User: The target is a Streptomyces glycoside hydrolase family 13 N-terminal domain-containing protein, possibly just one domain.

Target sequence: MRRPLRTAWRCEVTVDGLLVRAEPATTPTQALIWMRVSVRTLLYGFDAEDRDRTFRWLDHGQWEAVIRLRAGEPYAYTARAGGRVVDWSARPVRALPVATVTAIPCRGNPRCGTGRTR

Starting minibinder: QRERERTRRERELIALLQRLLDVLTRALKRFFEEEFGDDGDDDGASFDRIIRRMDRIADSLAEIFSRVVRRFLNAA

This is the structural model for those sequences.
């Protein structure tokens, strides 16, 4: 039985359009948590108004984000901070499952490496 | 020359920001693998616990890097 391609999420942070970090996530929850934590880390460098708006998103926007990501839709949050524009995003991508068995060449041994499942 | 030094400083600040996010990403991945594996969402209590633990880590890093982050955001 073959595994289908599964959905993953590509999470990105950009500043003024410059990619600062990209990271894959395996679930919508992981993607959202990564976005939230990276927002929170930068938040303490924001001016007070931008920080307050960002805290409101942290408090109230998470449900919309989870619903959209679970539905396979992209989600983004953008903040203006000190004359820069910071954009956090997560979008669905297709990823192959990790199906690599350890295929180490052996001297005709029916088993090499770890145990077989089939 | 001075503009070249400002450009170098901005690149250094971007690199520090990238390192900060790399540390956060590695910690988050380890936490998920240790606590939940790859099963994703469960009840709200687990989600809140993860958030509070990660918020604490983020606050600690933010204290260390807040000056760098503020300077980078305001250097535009």

How does the binder sit?

Expert: Its two helices lie along the target helix bearing Ile33, Trp34, Val37 and Thr41. Hydrophobic side chains fill the middle, while acidic ones pair with target Arg21, Arg36, Arg40 and Arg84. All structures, gains, losses and ties here are computed, not measured. Each mutant is built on the incumbent, the best binder so far, and compared with it.

User: Assume L17A and F47A are introduced. Binder Leu17 touches target Val20, and Phe47 touches target Thr29 and Ile33. Is binding predicted to drop?

Expert: Yes, it is predicted to drop, and the binder cannot be placed reliably. Lost hydrophobic packing is the likely cause, though neither mutation is isolated.

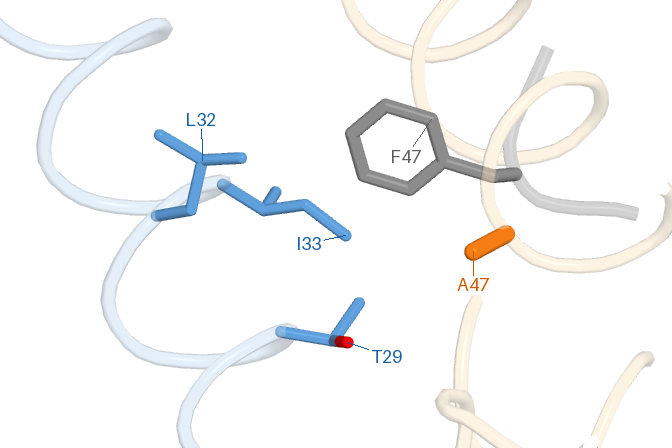
F47A beside target Thr29, Leu32 and Ile33, with the old side chain gray, the new orange and target residues blue. Dashes in these pictures mark polar contacts in a single prediction; the description keeps to bonds found in a majority of the models.

User: Assess whether D59Q, F72W and A76Y damage modelled binding. Binder Asp59 bonds with target Arg40 and Tyr44, Phe72 contacts target Val15 and Arg84, and Ala76 grazes that arginine.

Expert: They don't; predicted binding is stable. Gln59 loses the salt bridge, Trp72 keeps both neighbours, and Tyr76 rests against target Arg84. Gains and losses may cancel.

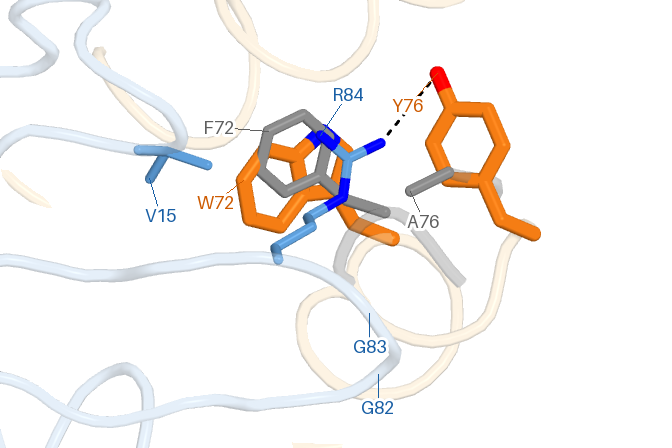
F72W and A76Y near target Val15 and Arg84.

User: Binder Asn74 brushes target Gly82. Is the N74R mutant predicted to bind less or more avidly?

Expert: About equally, by prediction. Arg74 finds no lasting partner, suggesting this position contributes little.

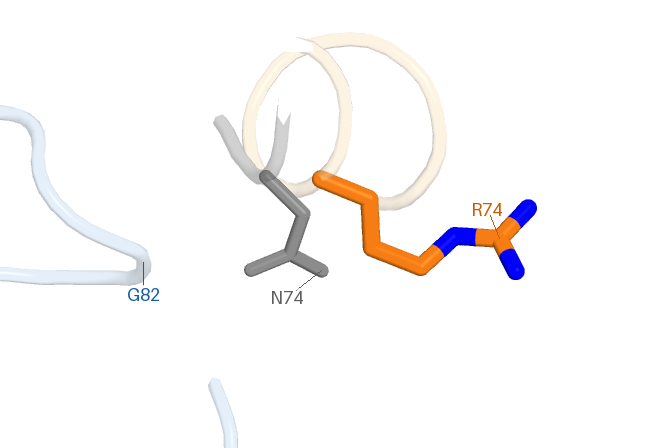
N74R near target Gly82.

User: Report the expected outcome of D41N, A62V and F72Y. Binder Asp41 has no stable contact, Ala62 meets target Tyr44, and Phe72 meets target Val15 and Arg84.

Expert: Likely comparable to the incumbent. Asn41 stays free, and Val62 adds target Arg40 and Thr41, perhaps offsetting Tyr72, which only skims target Arg84.

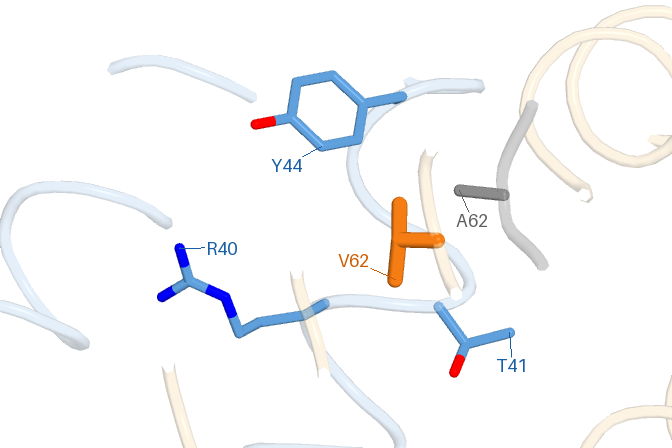
A62V with target Arg40, Thr41 and Tyr44.

User: Binder Ala58 lies against target Val37 and Arg40. What verdict would you give A58G?

Expert: Neutral; modelled binding is flat. Glycine hardly reaches target Arg40 and Thr41, so the methyl group seems dispensable.

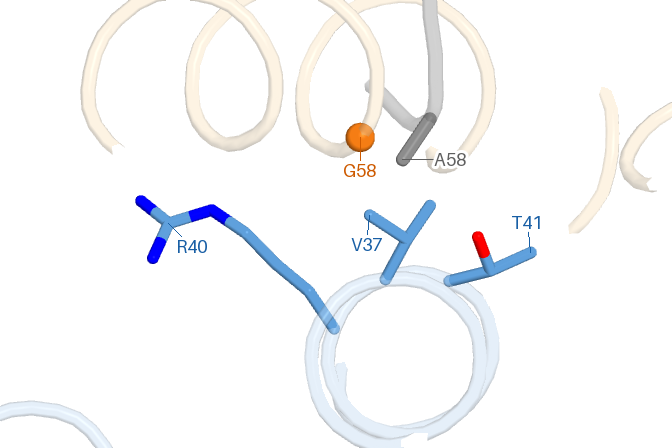
A58G opposite target Val37, Arg40 and Thr41.

User: Explain whether D59N gains or loses computed affinity, given the aspartate's bonds to target Arg40 and Tyr44.

Expert: Neither; predicted affinity is conserved. Asn59 hydrogen-bonds to target Arg40, so a charge appears unnecessary here. The starting design remains the incumbent.

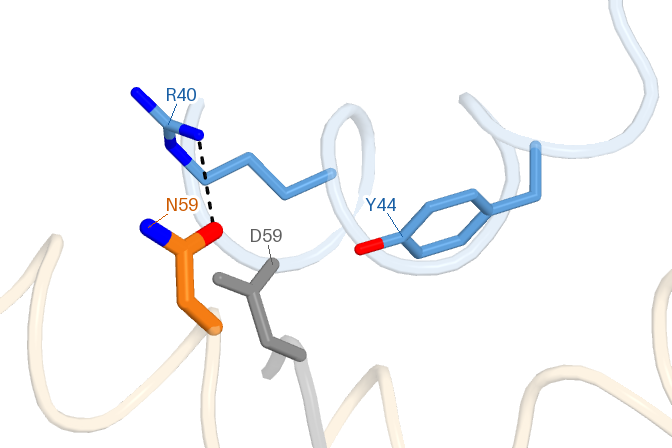
D59N beside target Arg40 and Tyr44.

User: Assume T25M and F72W are introduced. Binder Thr25 touches target Glu23 and hydrogen-bonds to target Trp34; Phe72 contacts target Val15 and Arg84. Is binding predicted to drop?

Expert: No, it's predicted to rise, and both mutations carry forward. Met25 lies against target Glu23, Trp34 and Val37, while Trp72 preserves the old contacts. Methionine's longer nonpolar chain may suit this patch, but it is not tested alone.

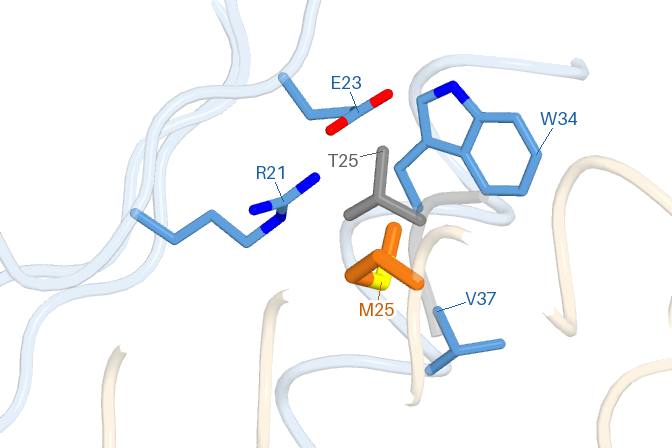
T25M with target Glu23, Trp34 and Val37.

User: Binder Asp59 still bonds with target Arg40 and Tyr44. Assess whether D59E damages predicted binding.

Expert: It doesn't; computed binding holds steady. Glutamate keeps both bonds, apparently accommodating its extra length. The incumbent stays.

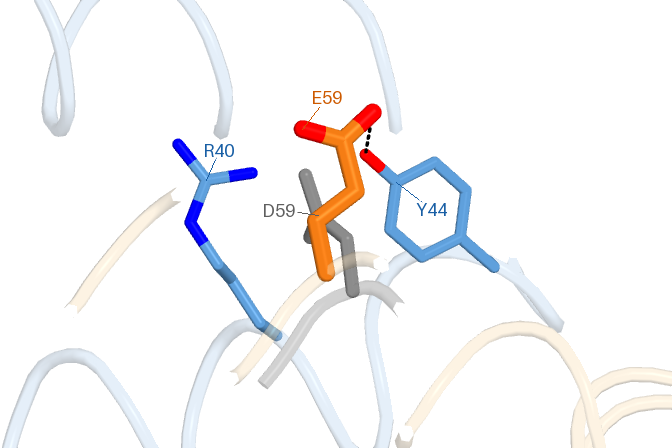
D59E beside target Arg40 and Tyr44.

User: Is modelled binding less or more avid with E10N, F47I and D55I? Binder Glu10 pairs with target Arg84, Asp55 with target Arg36 and Arg40, and Phe47 nestles among target Thr29, Leu32, Trp63 and Val66.

Expert: Far less avid, by prediction, with no dependable binding geometry. Removing salt bridges and an aromatic anchor together may be too much; their shares of the loss are unknown.

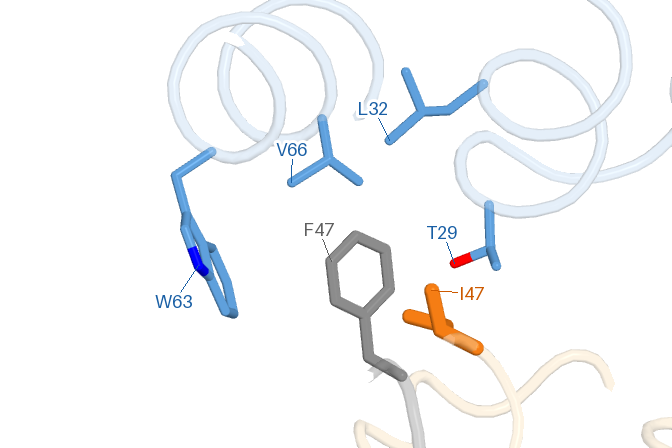
F47I overlaid on the earlier design's pose, with target Thr29, Leu32, Trp63 and Val66.

User: Report the expected outcome of D22N and L73M. Binder Asp22 salt-bridges target Arg21, and Leu73 touches target Phe46, Ala81 and Arg84.

Expert: Likely impaired. Asn22 trades the salt bridge for a hydrogen bond, and Met73 keeps the same neighbours. Either the lost charge or methionine's flexibility could be responsible.

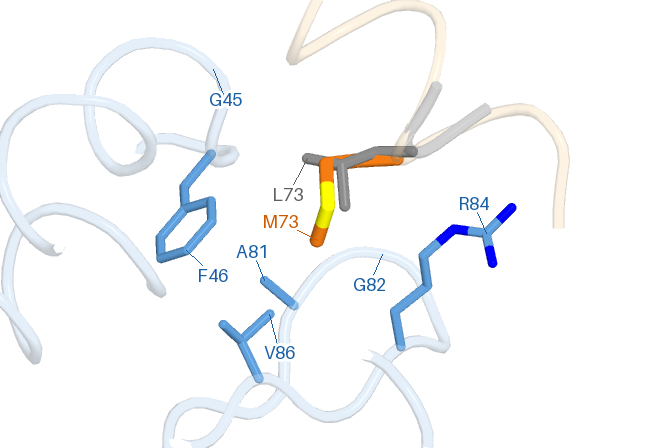
L73M near target Phe46, Ala81 and Arg84.

User: Binder Asp41 grazes target Thr27, and Phe65 grazes target Thr41. What is your verdict on D41E with F65L?

Expert: Neutral; predicted binding is flat. Glu41 hydrogen-bonds to target Thr27 and touches target Thr29, probably too peripherally to matter. Leu65 remains marginal.

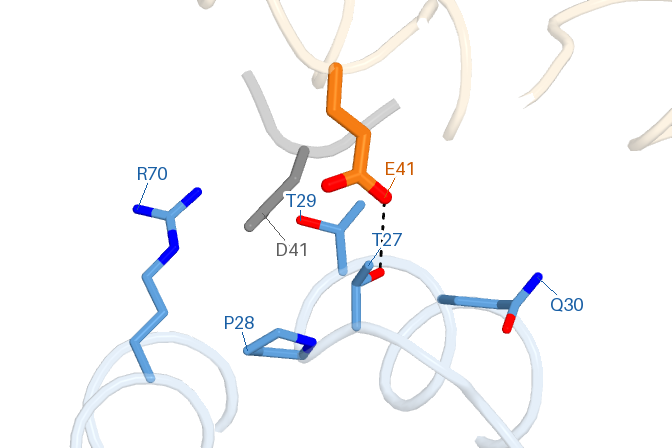
D41E near target Thr27 and Thr29.

User: Explain whether D39F with A58F gains or loses modelled affinity. Binder Asp39 has no regular partner, and Ala58 touches target Arg40.

Expert: It loses predicted affinity. Phe39 reaches target Gln30 and Phe58 spreads over target Val37, Arg40, Thr41 and Tyr44, yet binder Phe47 leaves target Trp63 and Val66. Added bulk may disturb the fit elsewhere.

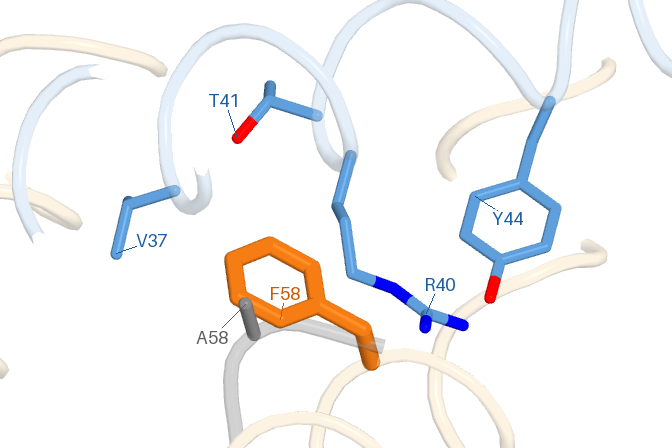
A58F with target Val37, Arg40, Thr41 and Tyr44.

User: Binder Leu21 rests on target Thr41. Assume L21Y is introduced. Is binding predicted to drop?

Expert: No, it's predicted to rise, making this the incumbent. Tyr21 contacts target Val13, Val20, Arg21 and Leu42 and hydrogen-bonds to target Ser38. The ring probably fills space between the target's strands and helix while satisfying its hydroxyl.

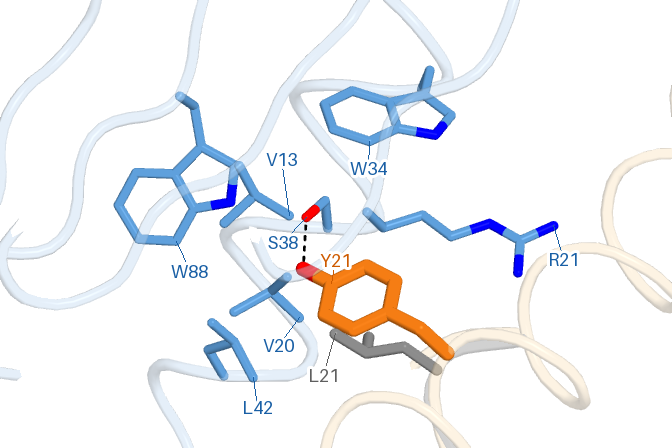
L21Y among target Val13, Val20, Arg21, Ser38 and Leu42.

User: Assess whether F32Y, G44D and L73F damage predicted binding. Binder Phe32 touches target Gln30 and Ile33, Gly44 lacks a steady partner, and Leu73 touches target Phe46, Ala81 and Arg84.

Expert: They don't; modelled binding improves, and all three are kept. Tyr32 adds target Trp34, Asp44 meets target Trp63 and salt-bridges target Arg70, and Phe73 adds target Leu42 and Val86. Both fuller packing and charge pairing could contribute.

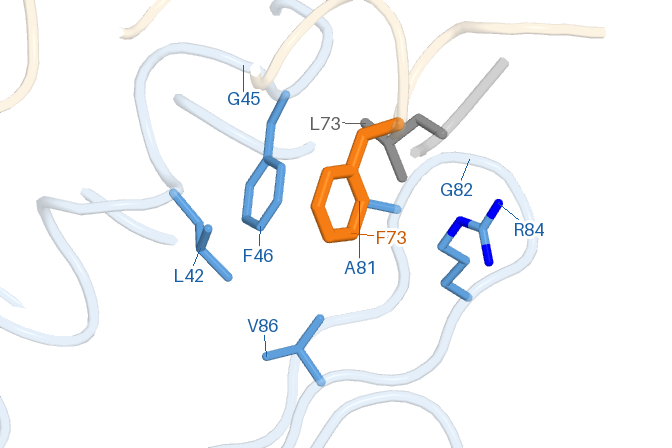
L73F among target Leu42, Phe46, Ala81, Arg84 and Val86.

User: Is a mutant with Y21L, F47M and E63R predicted to bind less or more avidly? Binder Tyr21 sits by target Val13 and Ser38, Phe47 by target Thr29, Leu32, Gln62, Trp63 and Val66, and Glu63 by target Tyr44.

Expert: About equally in the prediction, so the incumbent stays. Leu21 retains only target Thr41, Met47 keeps target Thr29, Trp63 and Val66, and Arg63 still meets target Tyr44. The reduced contacts don't explain the tie.

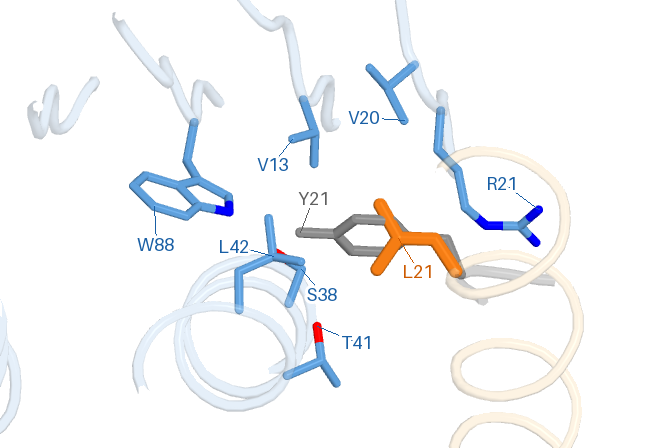
Y21L with target Val13, Ser38 and Thr41.

User: Binder Asp55 salt-bridges target Arg36 and Arg40. Report the expected outcome of D55K.

Expert: Likely improved, and it carries forward. Lys55 makes no lasting contact, while binder Ile14 and Gln18 engage target Val20, and Leu17 gains target Leu42. The binder may settle differently, but the contacts don't clearly explain why giving up salt bridges helps.

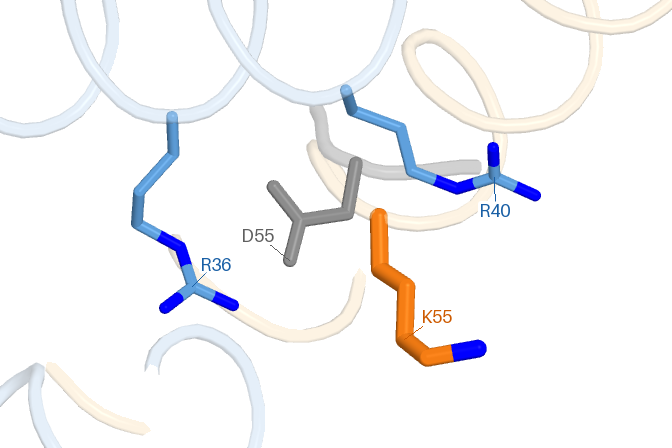
D55K near target Arg36 and Arg40.

User: Binder Leu17 now lies against target Val20 and Leu42. What verdict would you give L17R?

Expert: Strongly unfavourable; predicted binding falls sharply, and no reliable placement emerges. Burying a charge among these nonpolar residues is probably costly.

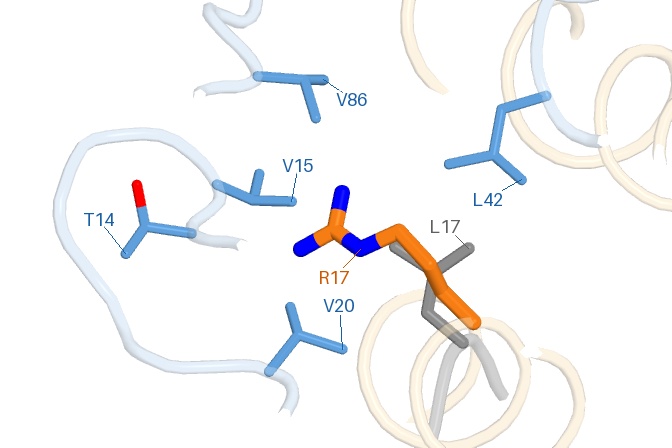
L17R overlaid on the earlier design's pose, with target Val15, Val20 and Leu42.

User: Explain whether Y21L alone gains or loses computed affinity. Binder Tyr21 now touches target Val13, Arg21, Trp34 and Ser38 and hydrogen-bonds to target Trp88.

Expert: It loses a great deal of predicted affinity. Leu21 reaches only target Arg21 and Thr41 and cannot make that hydrogen bond. Tyrosine appears important in this incumbent; the earlier tie may reflect compensation by F47M or E63R, or a different fit with binder Asp55.

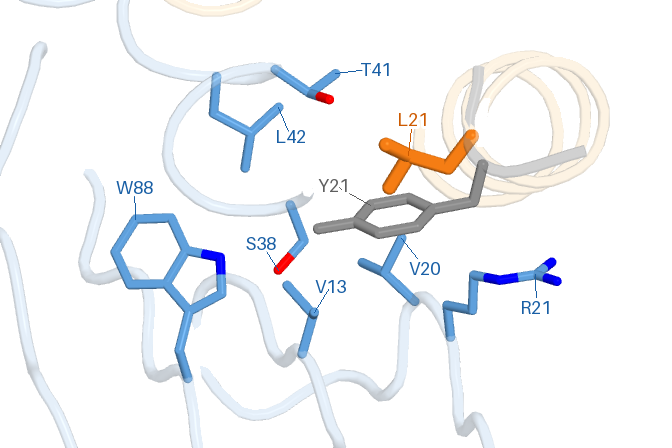
Y21L with target Val13, Arg21, Ser38, Thr41 and Trp88.

User: Binder Phe73 covers target Gly45, Ala81 and Val86. Assume F73L is introduced. Is binding predicted to drop?

Expert: Yes, it's predicted to drop steeply. Leu73 touches target Ala81 and Arg84 but misses target Gly45 and Val86. This reversal isolates the phenylalanine, whose broad ring probably spans the patch better.

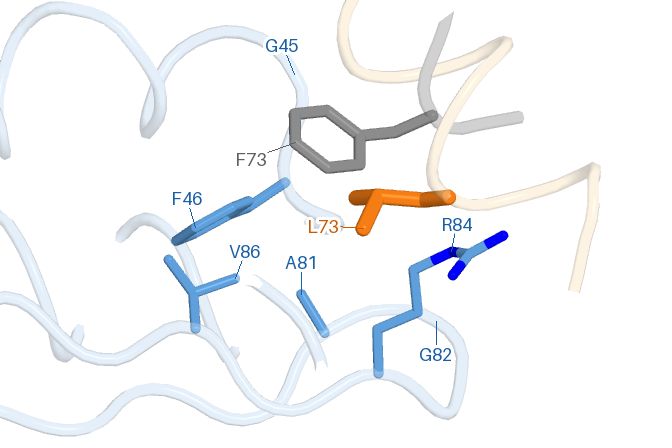
F73L with target Gly45, Ala81, Arg84 and Val86.

User: Which design comes out best?

Expert: The incumbent carrying L21Y, T25M, F32Y, G44D, D55K, F72W and L73F. It is predicted to bind far better than the start, with a confidently modelled interface.

Final sequence: QRERERTRRERELIALLQRLYDVLMRALKRFYEEEFGDDGDDDDASFDRIIRRMKRIADSLAEIFSRVVRRWFNAA

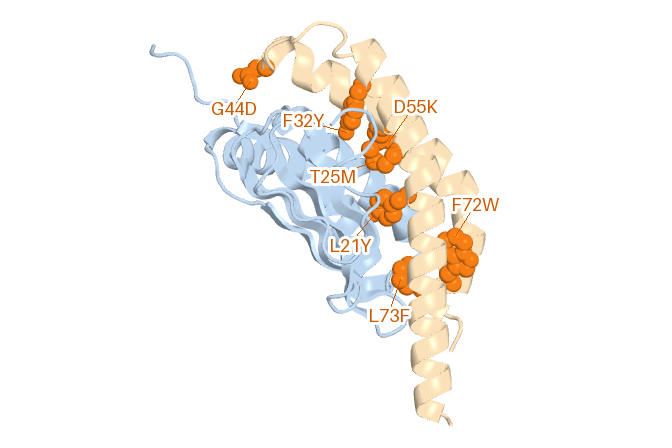
The final complex, with the target pale blue, the binder pale orange and side chains that differ from the start as orange spheres.

User: What does this target want from a binder?

Expert: The predictions favour a hydrophobic face with well-placed aromatics. The clearest cases are binder Tyr21, offering a ring and hydroxyl near target Val13, Ser38 and Trp88, and binder Phe73, over target Gly45, Ala81 and Val86. Leucine at either position alone sets the final design far back.

Binder position 17 appears to need a nonpolar side chain such as leucine. Position 47 seems to prefer phenylalanine, or perhaps methionine, near target Trp63, though it never changes alone. Binder Met25 and Tyr32 by target Trp34, and Asp44 opposite target Arg70, are likewise supported only in combinations. Binder Trp72 shows no benefit of its own.

Salt bridges vary in value: binder position 59 tolerates neutral amides, and position 55 favours lysine over aspartate despite the nearby target arginines. The predictions argue against arginine at binder position 17, against trimming Leu17 and Phe47 together and, less certainly, against bulk at 58 or neutralising Asp22. Extra contacts alone do not guarantee better predicted binding.